Biochemist: The target is a response regulator from Balneolaceae.

Target sequence: MNGEISKKAIIVEDNLILSLLYENYLKEMVFKTVGEITSGEKAVELVKKYTPDVVIMDIMLDGKIDGVEAAAEIRKFSSAPIVFITANTDPAHLKRAENITNSKFLRKPISEDKLKKAVNYLLSGKPKV

Starting minibinder: SFSPKELLVMALTNRMFDELEKAMGPRKAAKHKEAFGELTEGGLVSAEQIERLRAEVIRLRNQ

Structure prediction before any mutation:
């Protein structure tokens, strides 16, 4: 990090310990977490404010909108990479998440390796075919 | 039975959640503990990571 600018991350996760764990994993990838929040509504607000390089988004959130709905709102103004995380892989949730561009979907529990691989894939910017 | 490494992870996890209970009370802390269990049972989090989490919980409590 000697003179390099850290990449910005936002973590949307209502479990504090998991949120801190993901923050630690992302620090290894030269990220600074600029927001740790628990609601989809706040996620939309903070993406506007901070223009993050990645968003870690739990699908099941407390509040009025879930993580996929929040991502859909975000996509109205931002292409920021989104890593979705969920405890449940119900096909309906997967199908909704597939409609969100520039994203990857992971099932809990999330290992350090899986999170890092998903983030690195999205940051590579490799176009499909 | 548990290996010495597993016993260490369990002990460190308990210490971390003791700090969380001090910060937010046992009822709120219990919500966070349930989801973390899958990580420890699957061997997906190291003792070093748990100690870092504990230090972060202590730091947040002191803010």
């Amino acid at each position: 990090m000697n003179g390099e600018i850290s990449k910005k991350a936002i973590i949307v996760e209502d479990n504090l310990i998991l949120s801190l764990l993901y923050e630690n994993y992302l620090k290894e990838m030269v990220f600074k977490t600029v927001g740790e929040i628990t609601s989809g509504e706040k996620a939309v607000e903070l993406v506007k404010k901070y223009t993050p390089d990645v968003v870690i988004m739990d699908i099941m959130l407390d509040g009025k909108i879930d993580g996929v709905e929040a991502a859909a709102e975000i996509r109205k103004f931002s292409s920021a990479p989104i890593v979705f995380i969920t405890a449940n892989t119900d096909p309906a949730h997967l199908k909704r998440a597939e409609n969100i561009t520039n994203s990857k979907f992971l099932r809990k529990p999330i290992s350090e390796d899986k999170l890092k691989k998903a983030v690195n894939y999205l940051l590579s910017g490799k176009p499909k075919v | 039975s548990f290996s010495p490494k597993e016993l260490l992870v369990m002990a460190l996890t308990n210490r971390m959640f003791d700090e969380l209970e001090k910060a937010m009370g046992p009822r709120k802390a219990a919500k966070h503990k349930e989801a973390f269990g899958e990580l420890t049972e699957g061997g997906l989090v190291s003792a070093e990571q748990i100690e870092r989490l504990r230090a972060e919980v202590i730091r947040l409590r002191n803010q």

Structural biologist: All structures and outcomes here are computed, not measured.

Biochemist: What do the binder mutations p.Gln49Met and p.Arg52Leu do?

Structural biologist: The candidate underperforms in silico, so the starting design remains the baseline. On binder helix 3, Gln49 hydrogen-bonds to target Glu112, and Arg52 forms a salt bridge with target Glu28. Hydrophobic replacements probably suit these acids poorly, though the candidate cannot be placed reliably.

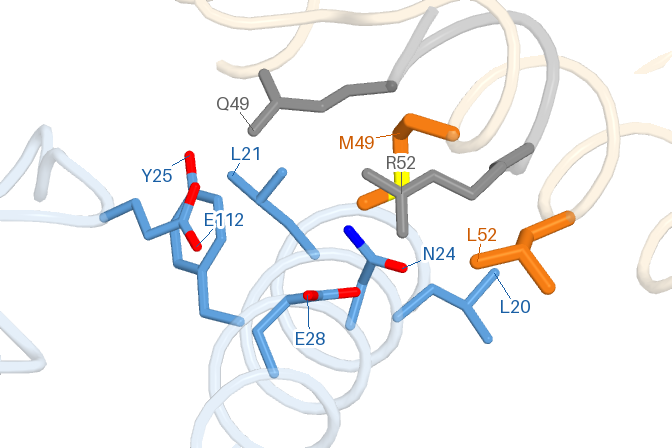
Mutations p.Gln49Met and p.Arg52Leu near target Glu28 and Glu112, with old side chains gray, new ones orange and target residues blue. Dashes in these pictures mark polar contacts in a single prediction; some don't hold up in repeat predictions, and the text doesn't count them.

Biochemist: What about p.Leu44Met with p.Leu60Trp?

Structural biologist: They are predicted to be neutral, and the baseline stays. In the binder's loop, Met44 lies against target Pro109 and Ser111 as leucine does. On helix 3, Trp60 keeps target Leu16 but loses target Leu20. Binder Val45 gains target Leu21, while binder Arg52 loses its salt bridge, suggesting that bridge is dispensable.

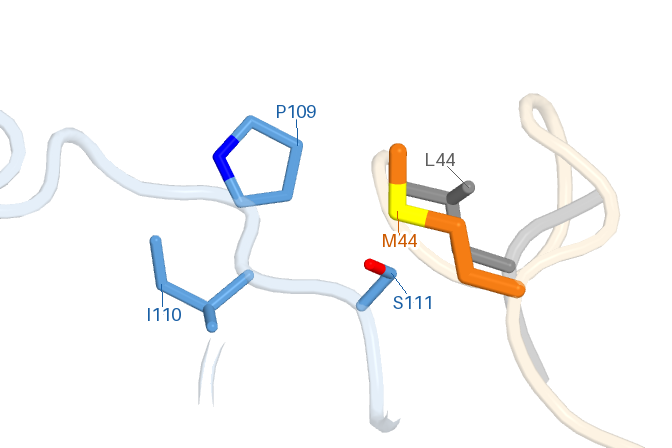
Mutation p.Leu44Met beside target Pro109, Ile110 and Ser111.

Biochemist: And p.Gln49Met with p.Leu53Thr?

Structural biologist: The predicted effect is strongly negative, with no dependable binding geometry. Binder Leu53 normally rests against target Leu20 and Leu21. A small, polar threonine may cover them poorly, but Gln49's hydrogen-bonding group disappears too.

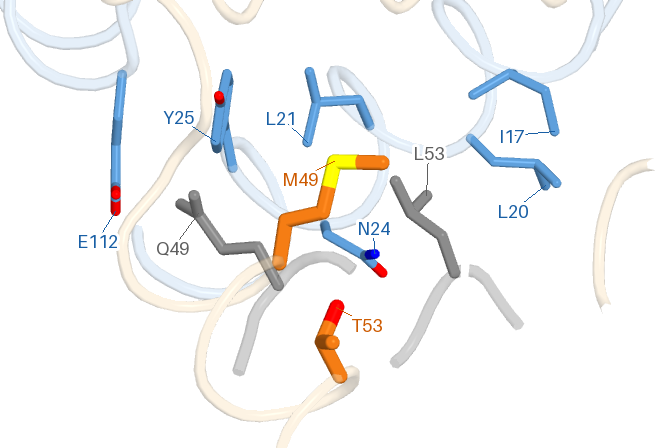
Mutations p.Gln49Met and p.Leu53Thr overlaid on the baseline pose, near target Leu20, Leu21 and Glu112.

Biochemist: How do p.Glu38Phe and p.Leu44Glu fare?

Structural biologist: They are predicted to be highly damaging. Binder Glu38, on helix 2, and Leu44 both touch target Pro109 in the baseline. A charge at 44 may spoil that nonpolar contact, although the new arrangement is uncertain.

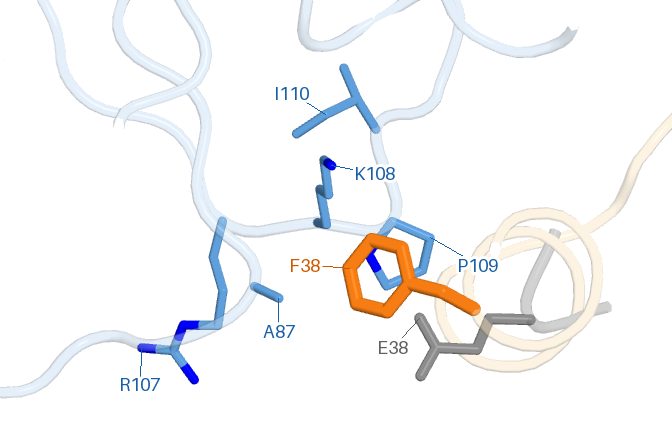
Mutation p.Glu38Phe overlaid on the baseline pose, near target Lys108 and Pro109.

Biochemist: What happens with p.Arg52Leu and p.Glu56Thr?

Structural biologist: This candidate is far inferior by the score and has no clear placement. Leucine cannot keep the salt bridge to target Glu28, while binder Glu56, on helix 3, only grazes target Leu20, Asn24 and Lys27. These contacts hardly explain so large a drop.

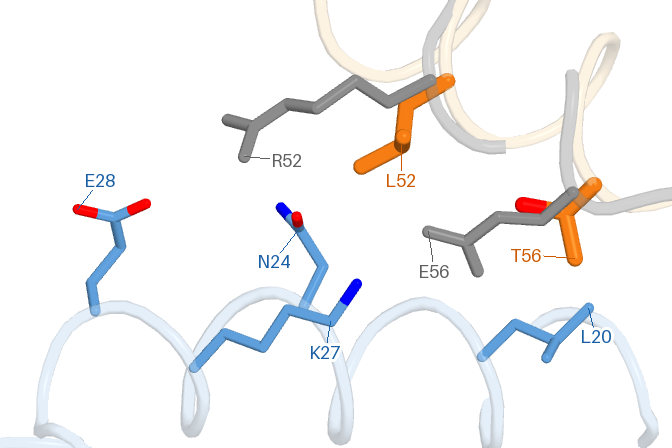
Mutations p.Arg52Leu and p.Glu56Thr near target Asn24, Lys27 and Glu28.

Biochemist: And p.Leu20Tyr with p.Leu44Trp?

Structural biologist: The pair underperforms badly in silico. Binder Leu20, on helix 1, meets target Ile17, and binder Leu44 meets target Pro109 and Ser111. Bulky rings may crowd either site, but there is no trustworthy model to confirm it.

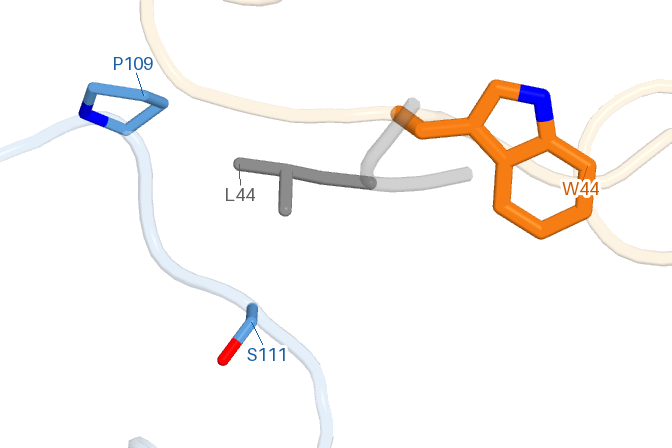
Mutation p.Leu44Trp overlaid on the baseline pose, beside target Pro109 and Ser111.

Biochemist: What do p.His32Gln and p.Ala35Glu do?

Structural biologist: They are predicted to be beneficial, and both enter the baseline. On binder helix 2, Gln32 keeps histidine's hydrogen bonds to target Asn15 and the Leu16 backbone, and adds one to the Asp14 backbone. Packing against target Leu16 passes to binder Met24. Where Ala35 only brushes the target, Glu35 hydrogen-bonds to its Asn15, lies against Leu18 and forms a salt bridge with Lys108. The added bonds plausibly outweigh repulsion from nearby target Glu13 and Asp14, though neither mutation can be credited alone.

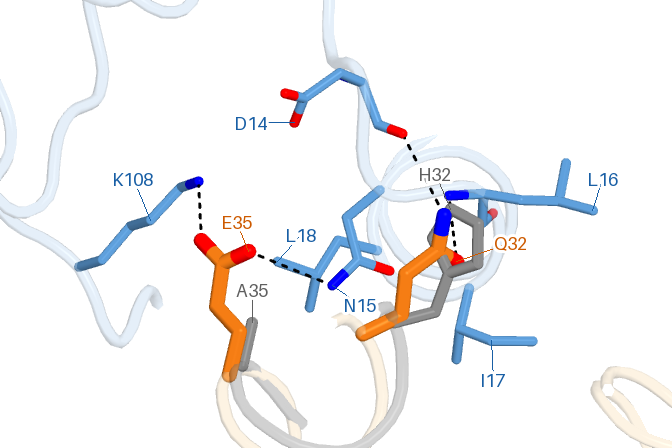
Mutations p.His32Gln and p.Ala35Glu near target Asp14, Asn15, Leu16, Leu18 and Lys108.

Biochemist: What about p.Gln32Leu with p.Leu44Ile?

Structural biologist: The predicted effect is sharply negative, leaving the complex poorly defined. Leucine's side chain cannot reproduce Gln32's hydrogen bonds to the target backbone at Asp14 and Leu16. Isoleucine's branching might also fit less well against target Pro109.

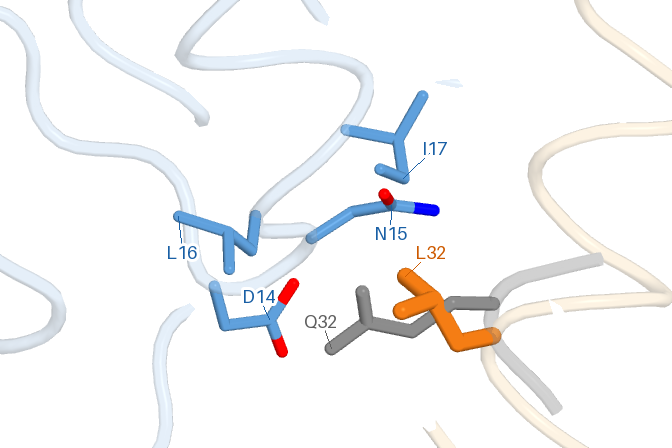
Mutation p.Gln32Leu overlaid on the baseline pose, near target Asp14, Asn15 and Leu16.

Biochemist: And p.Leu39Tyr with p.Ala55Gln?

Structural biologist: This candidate outperforms the baseline in silico and replaces it. On binder helix 2, Leu39 touches only target Pro109. Tyr39 also reaches target Leu18, Leu21 and Ile110, and hydrogen-bonds to Tyr22 and the Ile110 backbone. Binder Val45 gains target Leu21. A ring with a polar tip seems to suit this largely hydrophobic patch. Position 55, on helix 3, makes no lasting contact either way, but an indirect contribution remains possible.

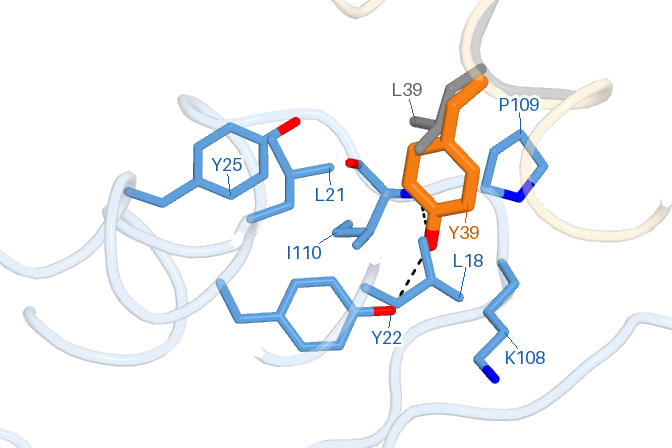
Mutation p.Leu39Tyr among target Leu18, Leu21, Tyr22, Pro109 and Ile110.

Biochemist: How do p.Leu20Asn and p.Glu38Ala fare?

Structural biologist: They are predicted to be severely deleterious, and no reliable complex emerges. Polar asparagine is probably a poorer partner than leucine for target Ile17, and alanine may be too short to replace glutamate against target Pro109.

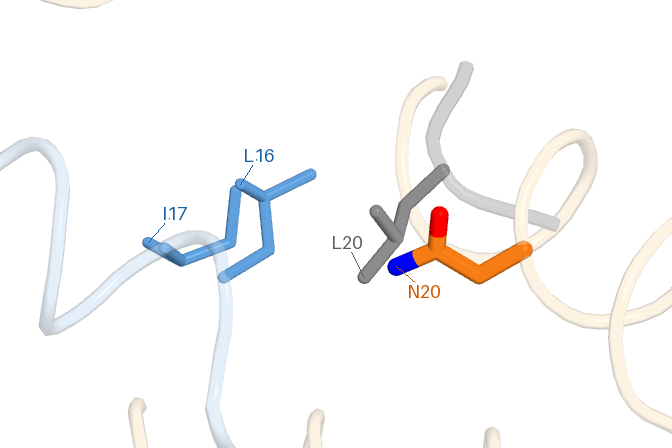
Mutation p.Leu20Asn overlaid on the baseline pose, beside target Leu16 and Ile17.

Biochemist: What happens with p.Phe36Tyr and p.Glu38Leu?

Structural biologist: The result is much inferior by the score. These helix 2 positions still touch target Ile17 and Pro109, respectively, and binder Gln32 gains packing against target Leu16. The contacts do not explain the loss.

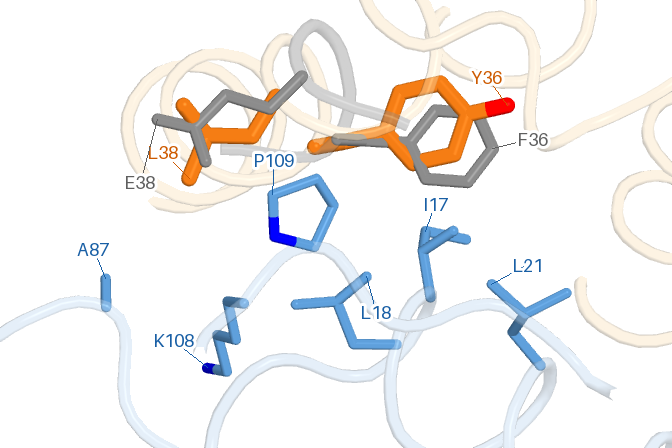
Mutations p.Phe36Tyr and p.Glu38Leu near target Ile17 and Pro109.

Biochemist: And p.Glu35Gln with p.Val45Ala?

Structural biologist: Together they are predicted to be very damaging. Binder Gln35 keeps the hydrogen bond to target Asn15 but loses Leu18 and the Lys108 salt bridge. In the loop, Ala45 loses target Leu21, although binder Leu44 gains a backbone hydrogen bond to target Tyr25. The missing charge, the reduced packing or both could be responsible.

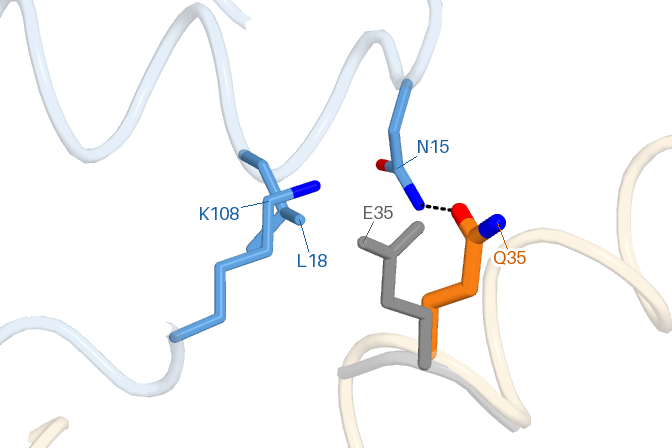
Mutation p.Glu35Gln near target Asn15, Leu18 and Lys108.

Biochemist: What about p.Leu20Arg with p.Leu53Lys?

Structural biologist: That candidate greatly underperforms in silico, and its position on the target is unresolved. The two binder leucines cover target Ile17, Leu20 and Leu21, a greasy surface where burying charges is likely to be costly.

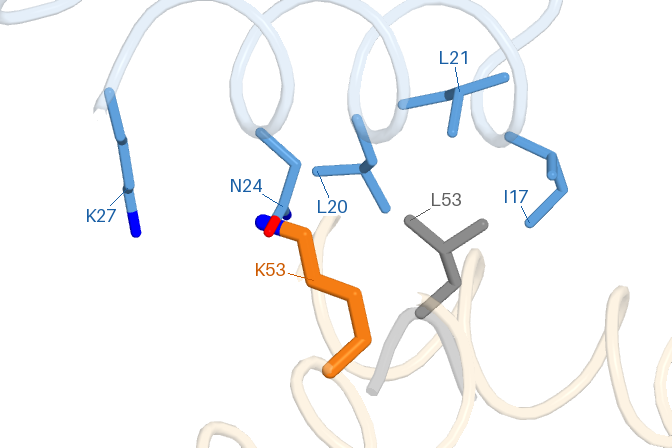
Mutation p.Leu53Lys overlaid on the baseline pose, near target Ile17, Leu20 and Leu21.

Biochemist: What do p.Gln32Leu and p.Gln49Tyr do?

Structural biologist: Their predicted effect is strongly negative, with no credible arrangement. Binder Gln49 now only skims target Tyr25 and Glu112. Losing Gln32's bonds to the target backbone is a plausible cause, since both Leu32 candidates suffer, but each carries a second mutation.

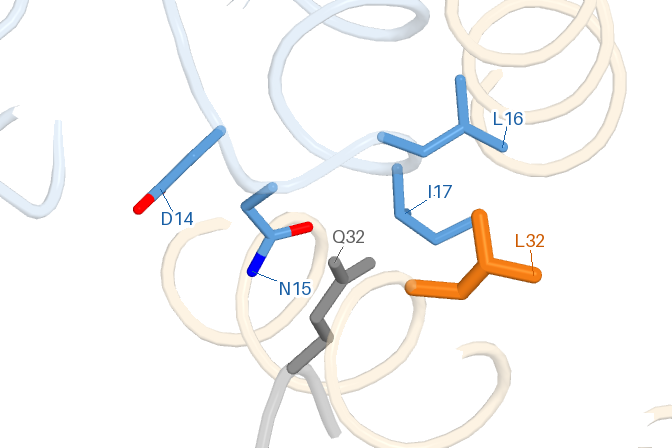
Mutation p.Gln32Leu overlaid on the baseline pose, beside target Asp14 through Ile17.

Biochemist: And p.Tyr39His with p.Leu53Tyr?

Structural biologist: This pair is predicted to be highly deleterious. Binder His39 keeps target Leu18, Leu21 and Pro109 but loses Ile110 and both hydrogen bonds, perhaps through shorter reach. Binder Tyr53 keeps target Leu21 but trades Leu20 for Asn24, and binder Leu60 also loses target Leu20.

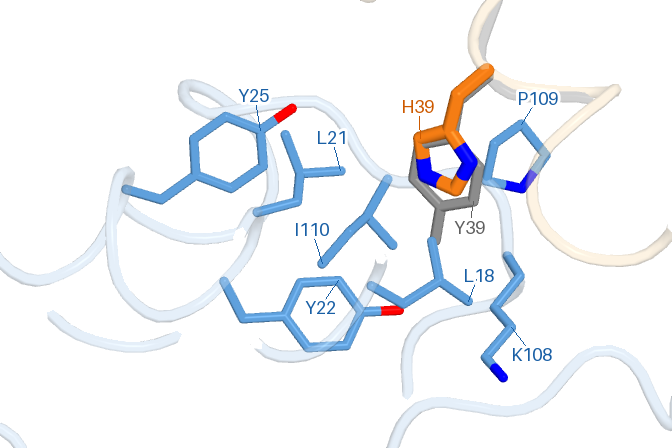
Mutation p.Tyr39His among target Leu18, Tyr22, Pro109 and Ile110.

Biochemist: How do p.Gln32Glu and p.Glu56Ala fare?

Structural biologist: They are predicted to be tolerated, with no clear gain, so the baseline stays. Binder Glu32 bonds to the target backbone at Leu16 and Ile17, giving up the hydrogen bonds to Asp14 and Asn15. Binder Ala56 loses a hydrogen bond to target Asn24, but touches Leu20 and removes a like charge near Glu23. These exchanges may roughly cancel.

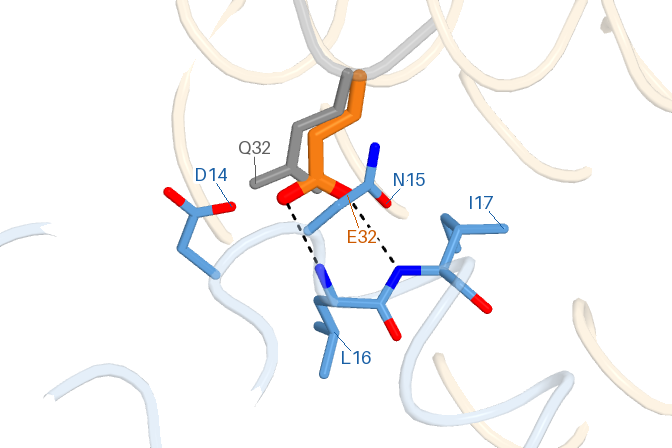
Mutation p.Gln32Glu near target Asp14, Asn15, Leu16 and Ile17.

Biochemist: What about p.Gly42Ala with p.Val57Leu?

Structural biologist: The candidate is superior by the score and becomes the baseline. On helix 3, Val57 scarcely reaches target Ile17 and Leu20, whereas the longer Leu57 settles against target Leu16 and Leu20. Ala42 adds a faint contact with target Pro109 and may steady helix 2 better than glycine. Together they apparently outweigh losing binder Glu38's contact with target Pro109 and binder Tyr39's hydrogen bond to target Ile110.

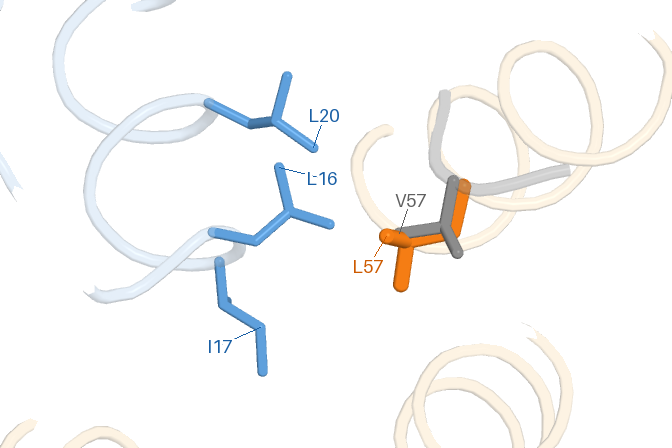
Mutation p.Val57Leu near target Leu16, Ile17 and Leu20.

Biochemist: And p.Phe17Leu with p.Ile50Val?

Structural biologist: The predicted effect is negative. On binder helix 1, Phe17 rests against target Ile17, which the smaller leucine hardly reaches. That may explain the decline, though position 50, on helix 3, could matter indirectly despite making no stable target contact before or after.

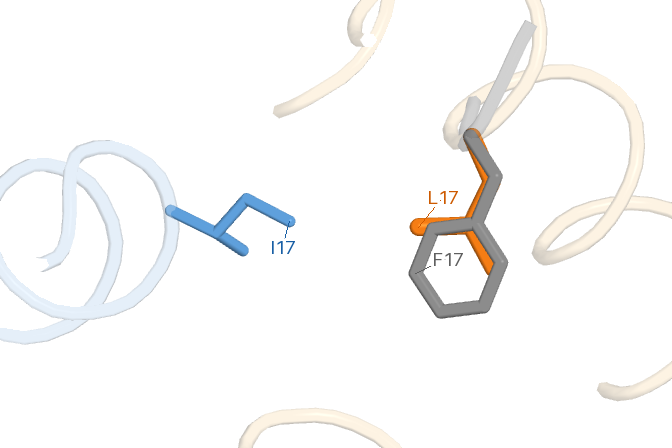
Mutation p.Phe17Leu beside target Ile17.

Biochemist: Which design is best overall?

Structural biologist: The one carrying p.His32Gln, p.Ala35Glu, p.Leu39Tyr, p.Gly42Ala, p.Ala55Gln and p.Val57Leu. It far outperforms the start in silico, with a confidently predicted interface.

Final sequence: SFSPKELLVMALTNRMFDELEKAMGPRKAAKQKEEFGEYTEAGLVSAEQIERLRQELIRLRNQ

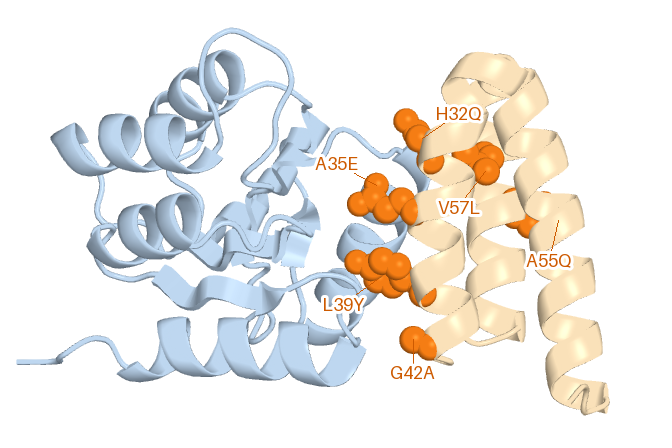
The final complex, with the target pale blue, the binder pale orange and side chains that differ from the start as orange spheres.

Biochemist: What does this target want from a binder?

Structural biologist: The predictions favor hydrophobic cover for target Leu16, Ile17, Leu20 and Leu21, supplied by binder Met16, Phe17, Leu20, Met24, Phe36, Val45, Leu53, Leu57 and Leu60. Around target Pro109, they favor leucine or methionine at binder position 44, and tyrosine at 39, which also hydrogen-bonds to target Tyr22. At the polar edge, they favor glutamine at 32 to bond with the target backbone, with glutamate tolerated, and glutamate at 35 to pair with target Lys108.

Because the mutations come in pairs, individual warnings are tentative. Still, the predictions argue against charged, small polar or bulky aromatic residues at binder positions 20 and 53, glutamate or tryptophan at 44, hydrophobic replacements at 32, 38 and 49, removing the charge at 35, and shrinking 17, 39 or 45.